The target was platelet-activating factor acetylhydrolase IB subunit alpha1.

Target sequence: MSEDSNPAASPTPCQDIQGDGRWMSLHNRFVSDSKGKEPDVLFVGDSLVQLLHEFEVWRKLFSPLHALNFGVGGDATQHVLWRLINGELDYINPKVVVLWVGTNNHGHTPEQICGGIMAIINVIHQKLPHAHTLVLVSYLSSYLSVTILKQEIKNSTIYYYFKIIQIISSYK

Starting minibinder sequence: DFPEPFEELFAKLSESIEAAKKSGNPDDLIEAIIYMIPLMVYSFLQYAKGEITEEELEEKLKELPKQ

In silico complex, binder last:
């Protein structure tokens, strides 16, 4: 399936349902916040990434790394893809990128979501070729999604935690 | 292998995994993932800085389920 025919891999700004421009304002703030900073770690994703900000681990372990948190509640893979293509990666050179997205891809198949995640990983690799990417897969029940990601990620600078996913998935 | 604050983090991770197994509540898995994230990130930072080898990194990540 080509990336052009996969909505999860087609860069898409979030629809402004409430008419207040909130999504675009958050995106523009992330771009602005990134200027003049030297984060060692970047977090990208949806509300699960935002949630990490509320845990003490952020203050104790990630703030000292000057970590940036680019979580936007409700984002699917195509929305994250759009933001990364449109400036959120242009001013920083983190050593580690954590990607946690896919939960909001309602109506997409596991293959489509994997395609979206792969498109995001490709953009990160193109713009930040020396960053190590940790991919957190939100689908713990889909063996196919894990198998596809495992086969498509063979770059030594891209790592993901599907060994950890397998441990959690073996929880029965 | 990890700084002392991470021993507490390993304990929280183990508790969260055990709670998720006991309750069957998927929200408990989210908490376990949140406690895994710092362990993974700091290991990758050590690797990116050349402080550990790729083999040592893989061993550190392998240990996460065994703690």
């Amino acid at each position: 399936m080509s990336e052009d025919s996969n909505p999860a891999a087609s860069p898409t700004p979030c629809q402004d349902i409430q008419g207040d421009g909130r999504w675009m304002s958050l995106h523009n703030r992330f771009v602005s916040d990134s200027k003049g900073k030297e984060p060692d770690v970047l977090f990208v994703g949806d509300s699960l990434v935002q949630l990490l900000h509320e845990f003490e681990v952020w203050r104790k372990l990630f703030s000292p790394l000057h970590a940036l948190n680019f979580g936007v509640g409700g984002d699917a893979t195509q929305h994250v893809l759009w933001r990364l293509i449109n400036g959120e990666l242009d001013y920083i050179n983190p050593k580690v990128v954590v990607l946690w997205v896919g939960t909001n891809n309602h109506g997409h198949t596991p293959e489509q979501i994997c395609g979206g995640i792969m498109a995001i990983i490709n953009v990160i690799h193109q713009k930040l070729p020396h960053a190590h990417t940790l991919v957190l897969v939100s689908y713990l029940s889909s063996y196919l999604s894990v198998t596809i990601l495992k086969q498509e990620i063979k770059n030594s600078t891209i790592y993901y935690y599907f060994k950890i996913i397998q441990i959690i998935s073996s929880y029965k | 292998d990890f700084p002392e604050p991470f021993e507490e983090l390993f304990a929280k991770l183990s508790e969260s995994i055990e709670a998720a197994k006991k309750s069957g509540n998927p929200d408990d898995l989210i908490e376990a993932i949140i406690y895994m994230i710092p362990l993974m990130v700091y290991s990758f930072l050590q690797y990116a800085k050349g402080e550990i080898t790729e083999e040592e990194l893989e061993e550190k990540l392998k240990e996460l389920p065994k703690q």

Every structure and binding outcome described here was predicted by computation, and none was measured.

The first design, I33→T + A48→S, was predicted to strengthen binding. Both substitutions placed small hydroxyl-bearing side chains in the binder's second helix, where T33 still lay against target W100 and S48 against target K95. With the partners unchanged, the contacts offered no clear explanation. This became the best design so far.

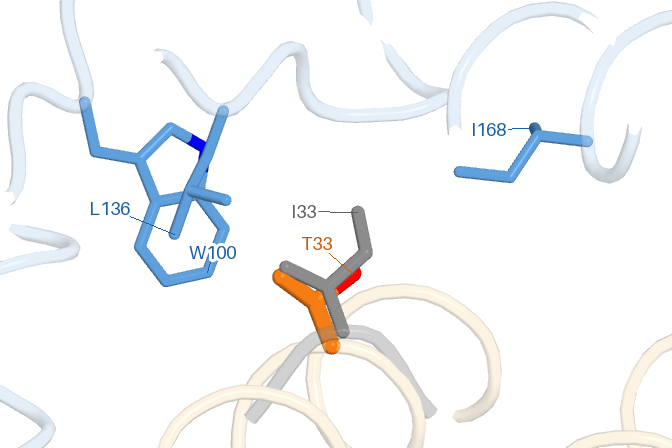
Binder I33→T near target W100, L136 and I168, with the old side chain gray, the new one orange and target residues blue. In every panel, a dashed line is a polar contact in that particular model; only those that persist from model to model count as bonds in the text.

K21→R + S48→G + E58→R left predicted binding essentially unchanged and was not kept. In the binder's first helix, position 21 lost its packing and backbone hydrogen bond with target Y171. Binder G48 gave up target K95, while R58, in the third helix, moved from target Y159 to Y160. The lost contacts were apparently dispensable or offset.

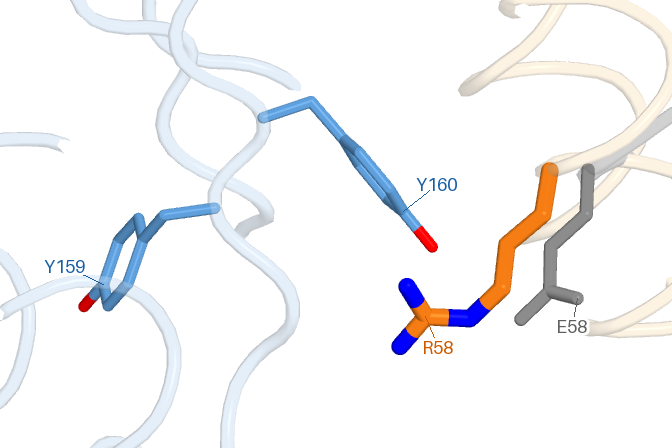
Binder E58→R with target Y159 and Y160.

L9→F + L29→F was predicted to weaken binding and was discarded. Binder L9 had only grazed the target, whereas F9 packed against its E56, V57, K60 and L61. Binder position 29 switched from target Y139 to I168, and binder I34 lost target L51. The bulkier rings may have disturbed neighboring packing despite making new contacts.

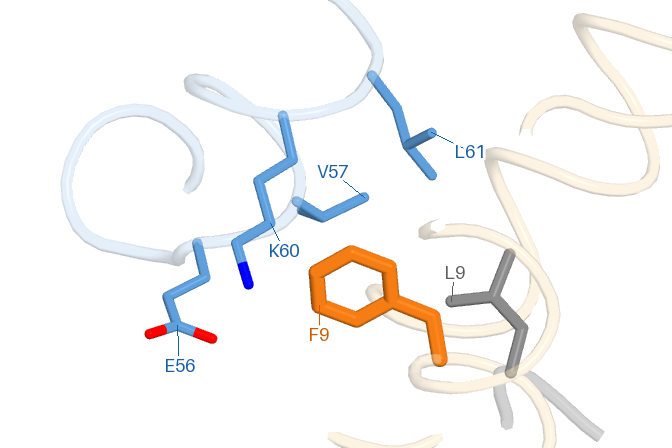
Binder L9→F with target E56, V57, K60 and L61.

Predicted binding hardly changed with K21→E + P26→F + M40→L, so the best design so far stood. Binder positions 21 and 26 lost target Y171 and L140, respectively, and position 40 exchanged target Y160 and I164 for F162. The binder shifted, and new hydrophobic contacts, including its I30 with target W100, may have compensated.

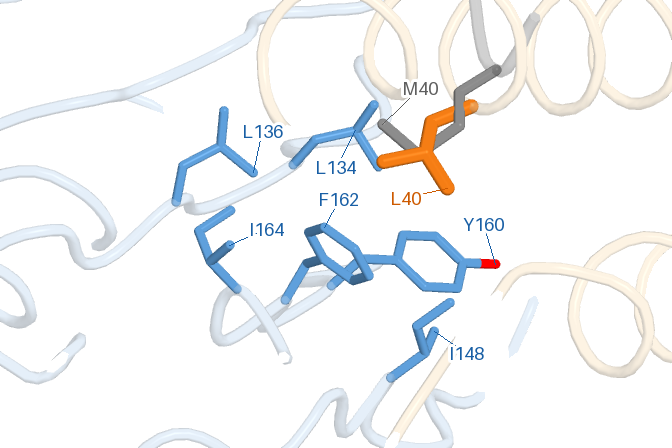
Binder M40→L with nearby target residues, including Y160, F162 and I164.

Y35→F + Y42→W was predicted to weaken binding greatly and was rejected. Binder Y35 had rested on target V57, while Y42 had packed against target L61 and L65 and hydrogen-bonded to the L61 backbone. In the shifted complex, neither replacement held a steady contact. Preserving aromatic character was evidently insufficient.

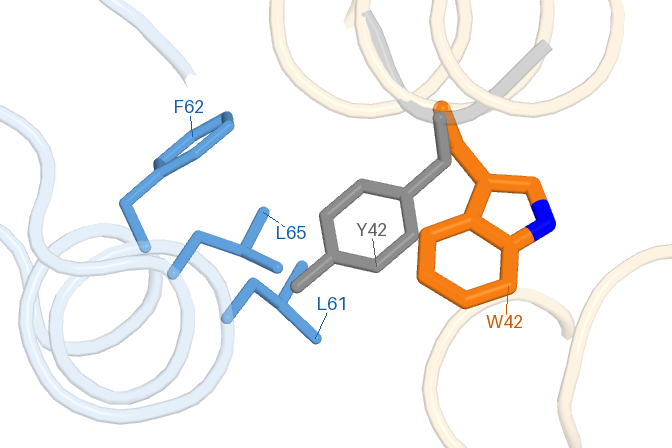
Binder Y42→W with target L61, F62 and L65.

For P26→T + Y35→V, the prediction was much weaker binding, and neither substitution was retained. Binder P26 had touched target L140, and Y35 target V57. Both replacements were β-branched, a shape that helices tend to disfavor, but no reliable bound arrangement emerged to show what had happened.

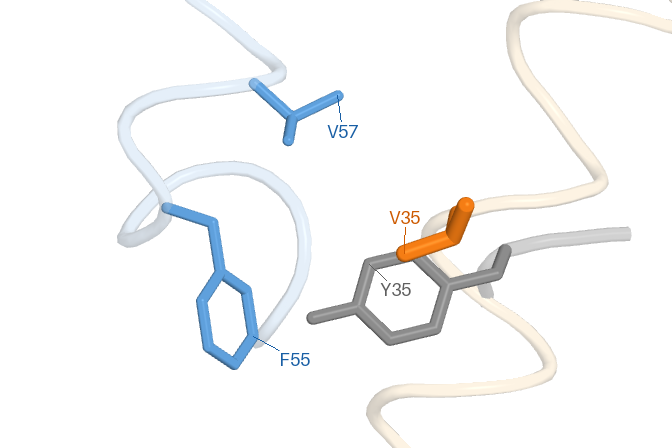
Binder Y35→V with target F55 and V57.

L29→Q + I34→L + Y42→F was predicted to weaken binding sharply and was dropped. Binder I34 had fitted among target L51, L52, F55 and W100, but L34 reached only F55 as the binder shifted. Its polar Q29 left target Y139, and its F42 kept packing but lacked the hydroxyl for hydrogen bonding. Any of these losses could have contributed.

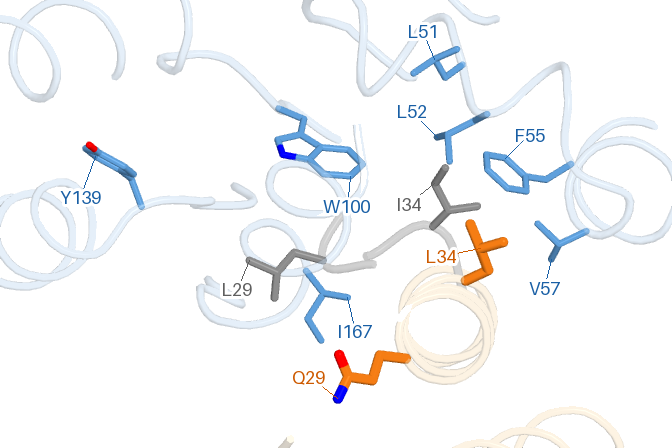
Binder I34→L and L29→Q with nearby target residues, including L51, L52, F55, W100 and Y139.

A large loss of binding strength was predicted for L45→D + K62→T + Q67→Y, which was set aside. Binder L45 had nestled among target V41, L65, K95 and V96, whereas binder K62 and Q67 had been peripheral. The binder now docked differently, with D45 away from that patch. The cost of burying a charge among mostly nonpolar groups was a plausible cause.

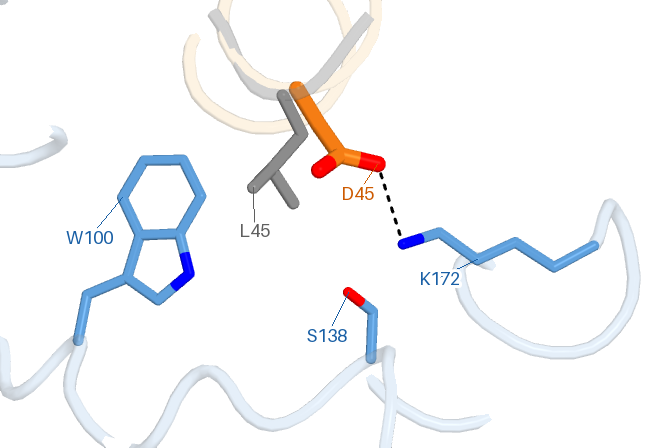
Binder L45→D with target W100, S138 and K172, the old binder overlaid on the new pose.

P38→A + K49→D + E58→D was predicted to strengthen binding and became the best design so far. Binder K49 had lacked a steady partner, but D49 formed a salt bridge with target K95. Binder A38 kept target F62, though not V57 or L61, and D58 only brushed target Y160 as the binder shifted. Charge pairing and removal of a mid-helix proline could both have helped, but their effects were not separated.

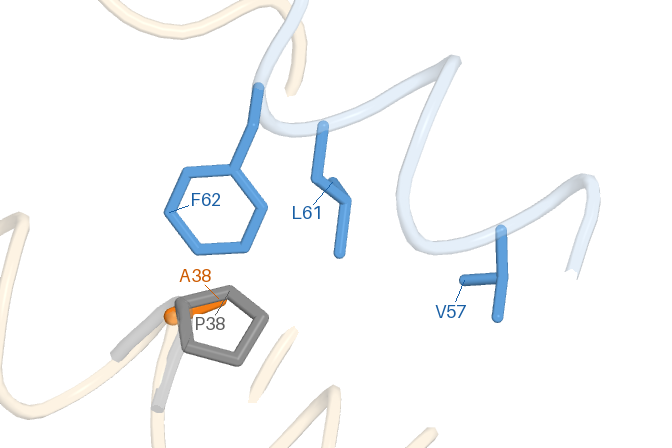
Binder P38→A with target V57, L61 and F62.

A20→K + L29→V + A38→L was predicted to weaken binding and was not adopted. Binder L29, by now packed against target I167 and I168, lost both when shortened to valine. Binder L38 added target L61, but binder L9 lost that same partner, and position 20 remained out of contact. Reduced reach at 29 or crowding at 38 may have been responsible.

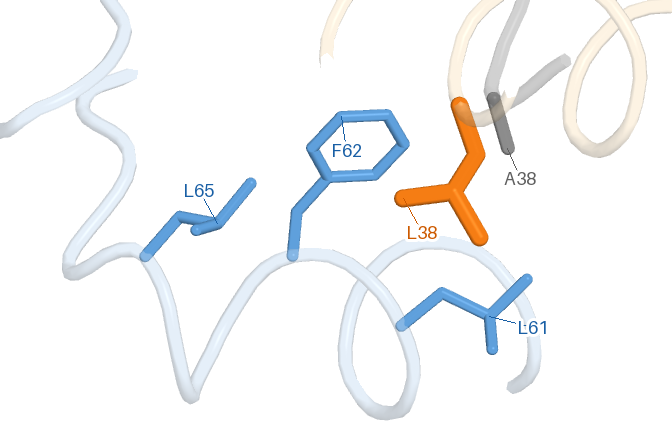
Binder A38→L with target L61, F62 and L65.

E31→V + P65→E made no appreciable difference to predicted binding and was not carried forward. Binder V31 added target F55 to the existing V57 contact, while E65, in the binder's tail, skimmed target K163. Extra hydrophobic contact at this spot seemed to offer little.

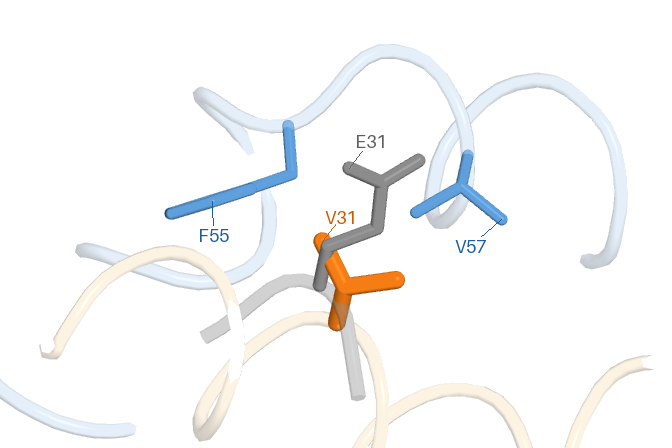
Binder E31→V with target F55 and V57.

Weaker binding was predicted for F2→N + A20→P + G24→A, and the best design so far remained. Binder F2 had covered target L65, a contact that the smaller, polar asparagine lost. Binder positions 20 and 24 had no steady target contact before or after, although proline at 20 could have disrupted the first helix.

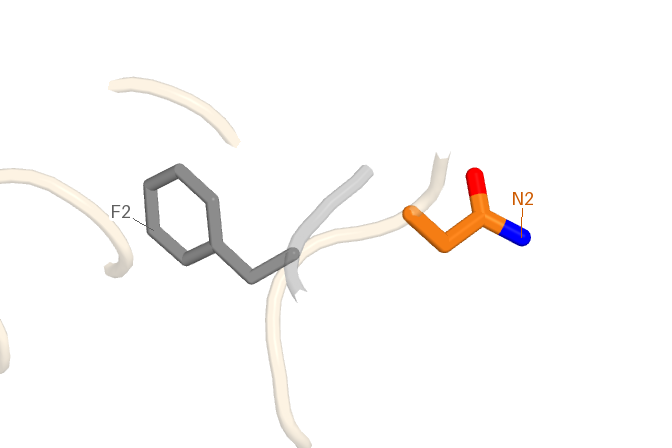
Binder F2→N, with the old binder overlaid on the new pose and no target residue near enough to draw.

With D27→E + Y42→L + S48→T, predicted binding stayed about level, and the design was not kept. Binder E27 remained against target F55, and T48 settled against target K95. Binder Y42 had by now only a marginal contact with target L61, which may explain why replacing it was tolerated here.

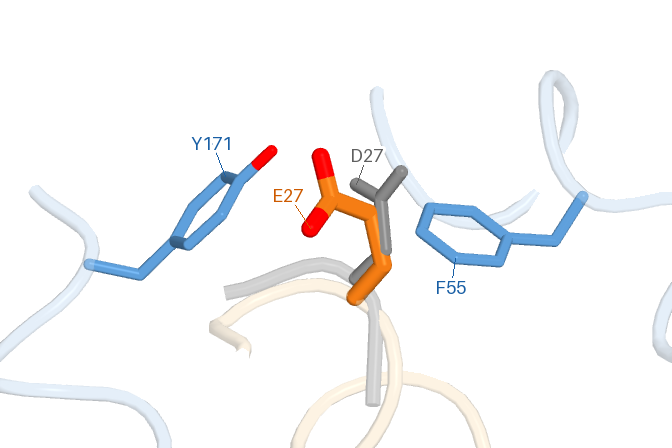
Binder D27→E with target F55 and Y171.

D27→N + P65→E was predicted neither to strengthen nor to weaken binding, and was passed over. Binder N27 touched target F55 as aspartate had, suggesting that this contact needed no negative charge. Binder E65 again only grazed target K163.

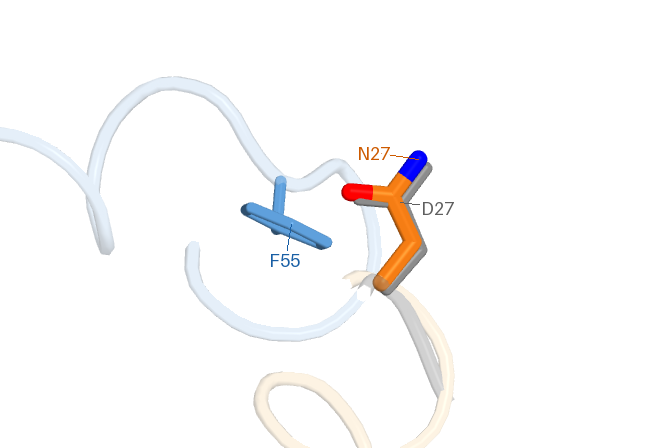
Binder D27→N with target F55.

E31→V + I34→F + D49→E was predicted to weaken binding and was discarded. Binder F34 kept target L52, F55 and V57 but lost W58, and binder V31 and Y35 both lost target V57. Binder E49 preserved the salt bridge to target K95. Since E31→V had been tolerated earlier, poor fit of the ring at 34 was the likeliest explanation.

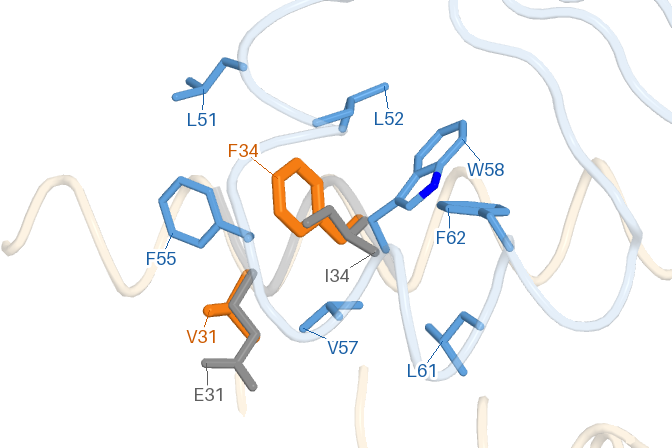
Binder I34→F and E31→V with nearby target residues, including L52, F55, V57 and W58.

D27→V + V41→F + D58→V was predicted to weaken binding substantially and was rejected. Binder V27 still touched target F55, and V58 lost only a marginal contact. Binder F41, however, traded target F62 for L65, while binder L45 lost target L65 and V96 and the D49 salt bridge disappeared. The larger ring may have pushed this end of the helix out of place.

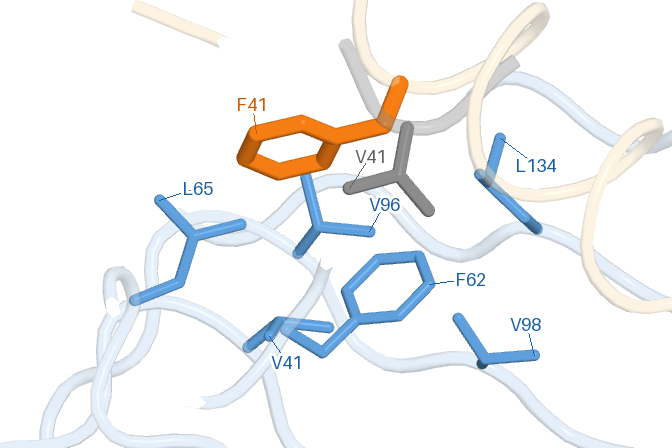
Binder V41→F with nearby target residues, including V41, F62, L65 and V96.

Predicted binding was much the same after P3→K + I30→M + Y35→Q, so nothing was carried forward. Binder M30 kept target F55 and exchanged L51 and I168 for L52, W100 and Y171. Binder Q35 loosened its hold on target V57 and L61, and K3 had no steady partner. Flexible methionine may have offset these losses, but tyrosine at 35 was evidently not indispensable here.

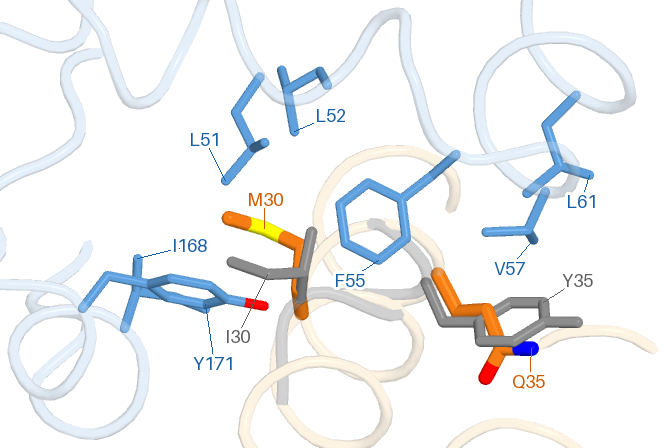
Binder I30→M and Y35→Q with nearby target residues, including L52, F55, V57, L61 and Y171.

F2→D + L45→Q + E54→A was predicted to weaken binding severely and was dropped. The binder docked in a different position, with residue 2 losing target L65 and residue 45 losing target L65, K95 and V96. Binder position 54 made no steady contact in either form. As in earlier designs, polar replacements at 2 and 45 seemed poorly suited to this largely nonpolar patch.

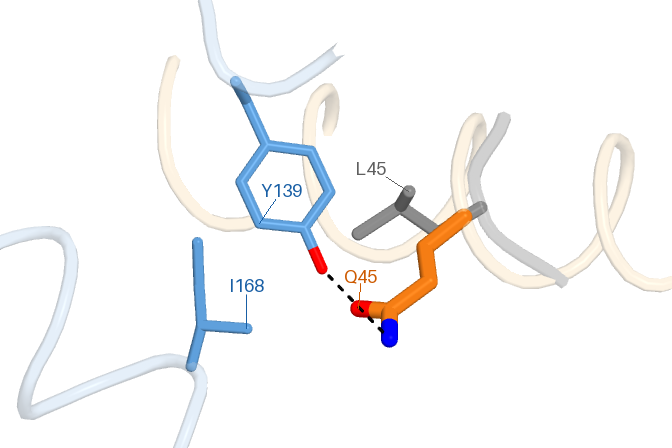
Binder L45→Q with target Y139 and I168, the old binder overlaid on the new pose.

The best design overall carried I33→T + A48→S + P38→A + K49→D + E58→D. It had a confidently modelled interface and was predicted to bind far more strongly than the starting binder.

Final sequence: DFPEPFEELFAKLSESIEAAKKSGNPDDLIEATIYMIALMVYSFLQYSDGEITEEELDEKLKELPKQ

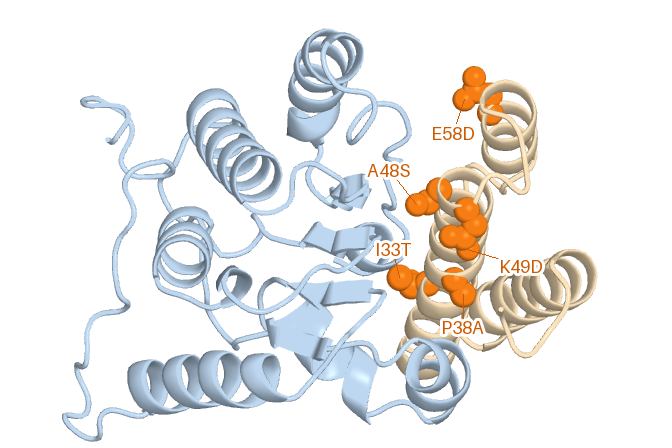
The final complex, with the target pale blue, the binder pale orange and side chains that differ from the start as orange spheres.

The predictions favored a binder whose second helix laid closely fitting hydrophobic side chains along the target. Binder L29 covered target I167 and I168, I30 and I34 flanked target F55, and I37 met target F43, V98 and L136. Further along, binder V41 packed against target V41, F62 and V96, F44 against target H132 and L134, and L45 against target L65, K95 and V96. Binder F2 also covered target L65.

The favored combination included threonine at binder position 33 beside target W100, alanine at 38 beside target F62, and aspartate at 49 opposite target K95. Binder positions 27, 31 and 48 tolerated some variation. The predictions argued against polar residues at binder positions 2 and 45, aromatic bulk at 41, and replacing L29 or I34, although each of these was tried only alongside other substitutions.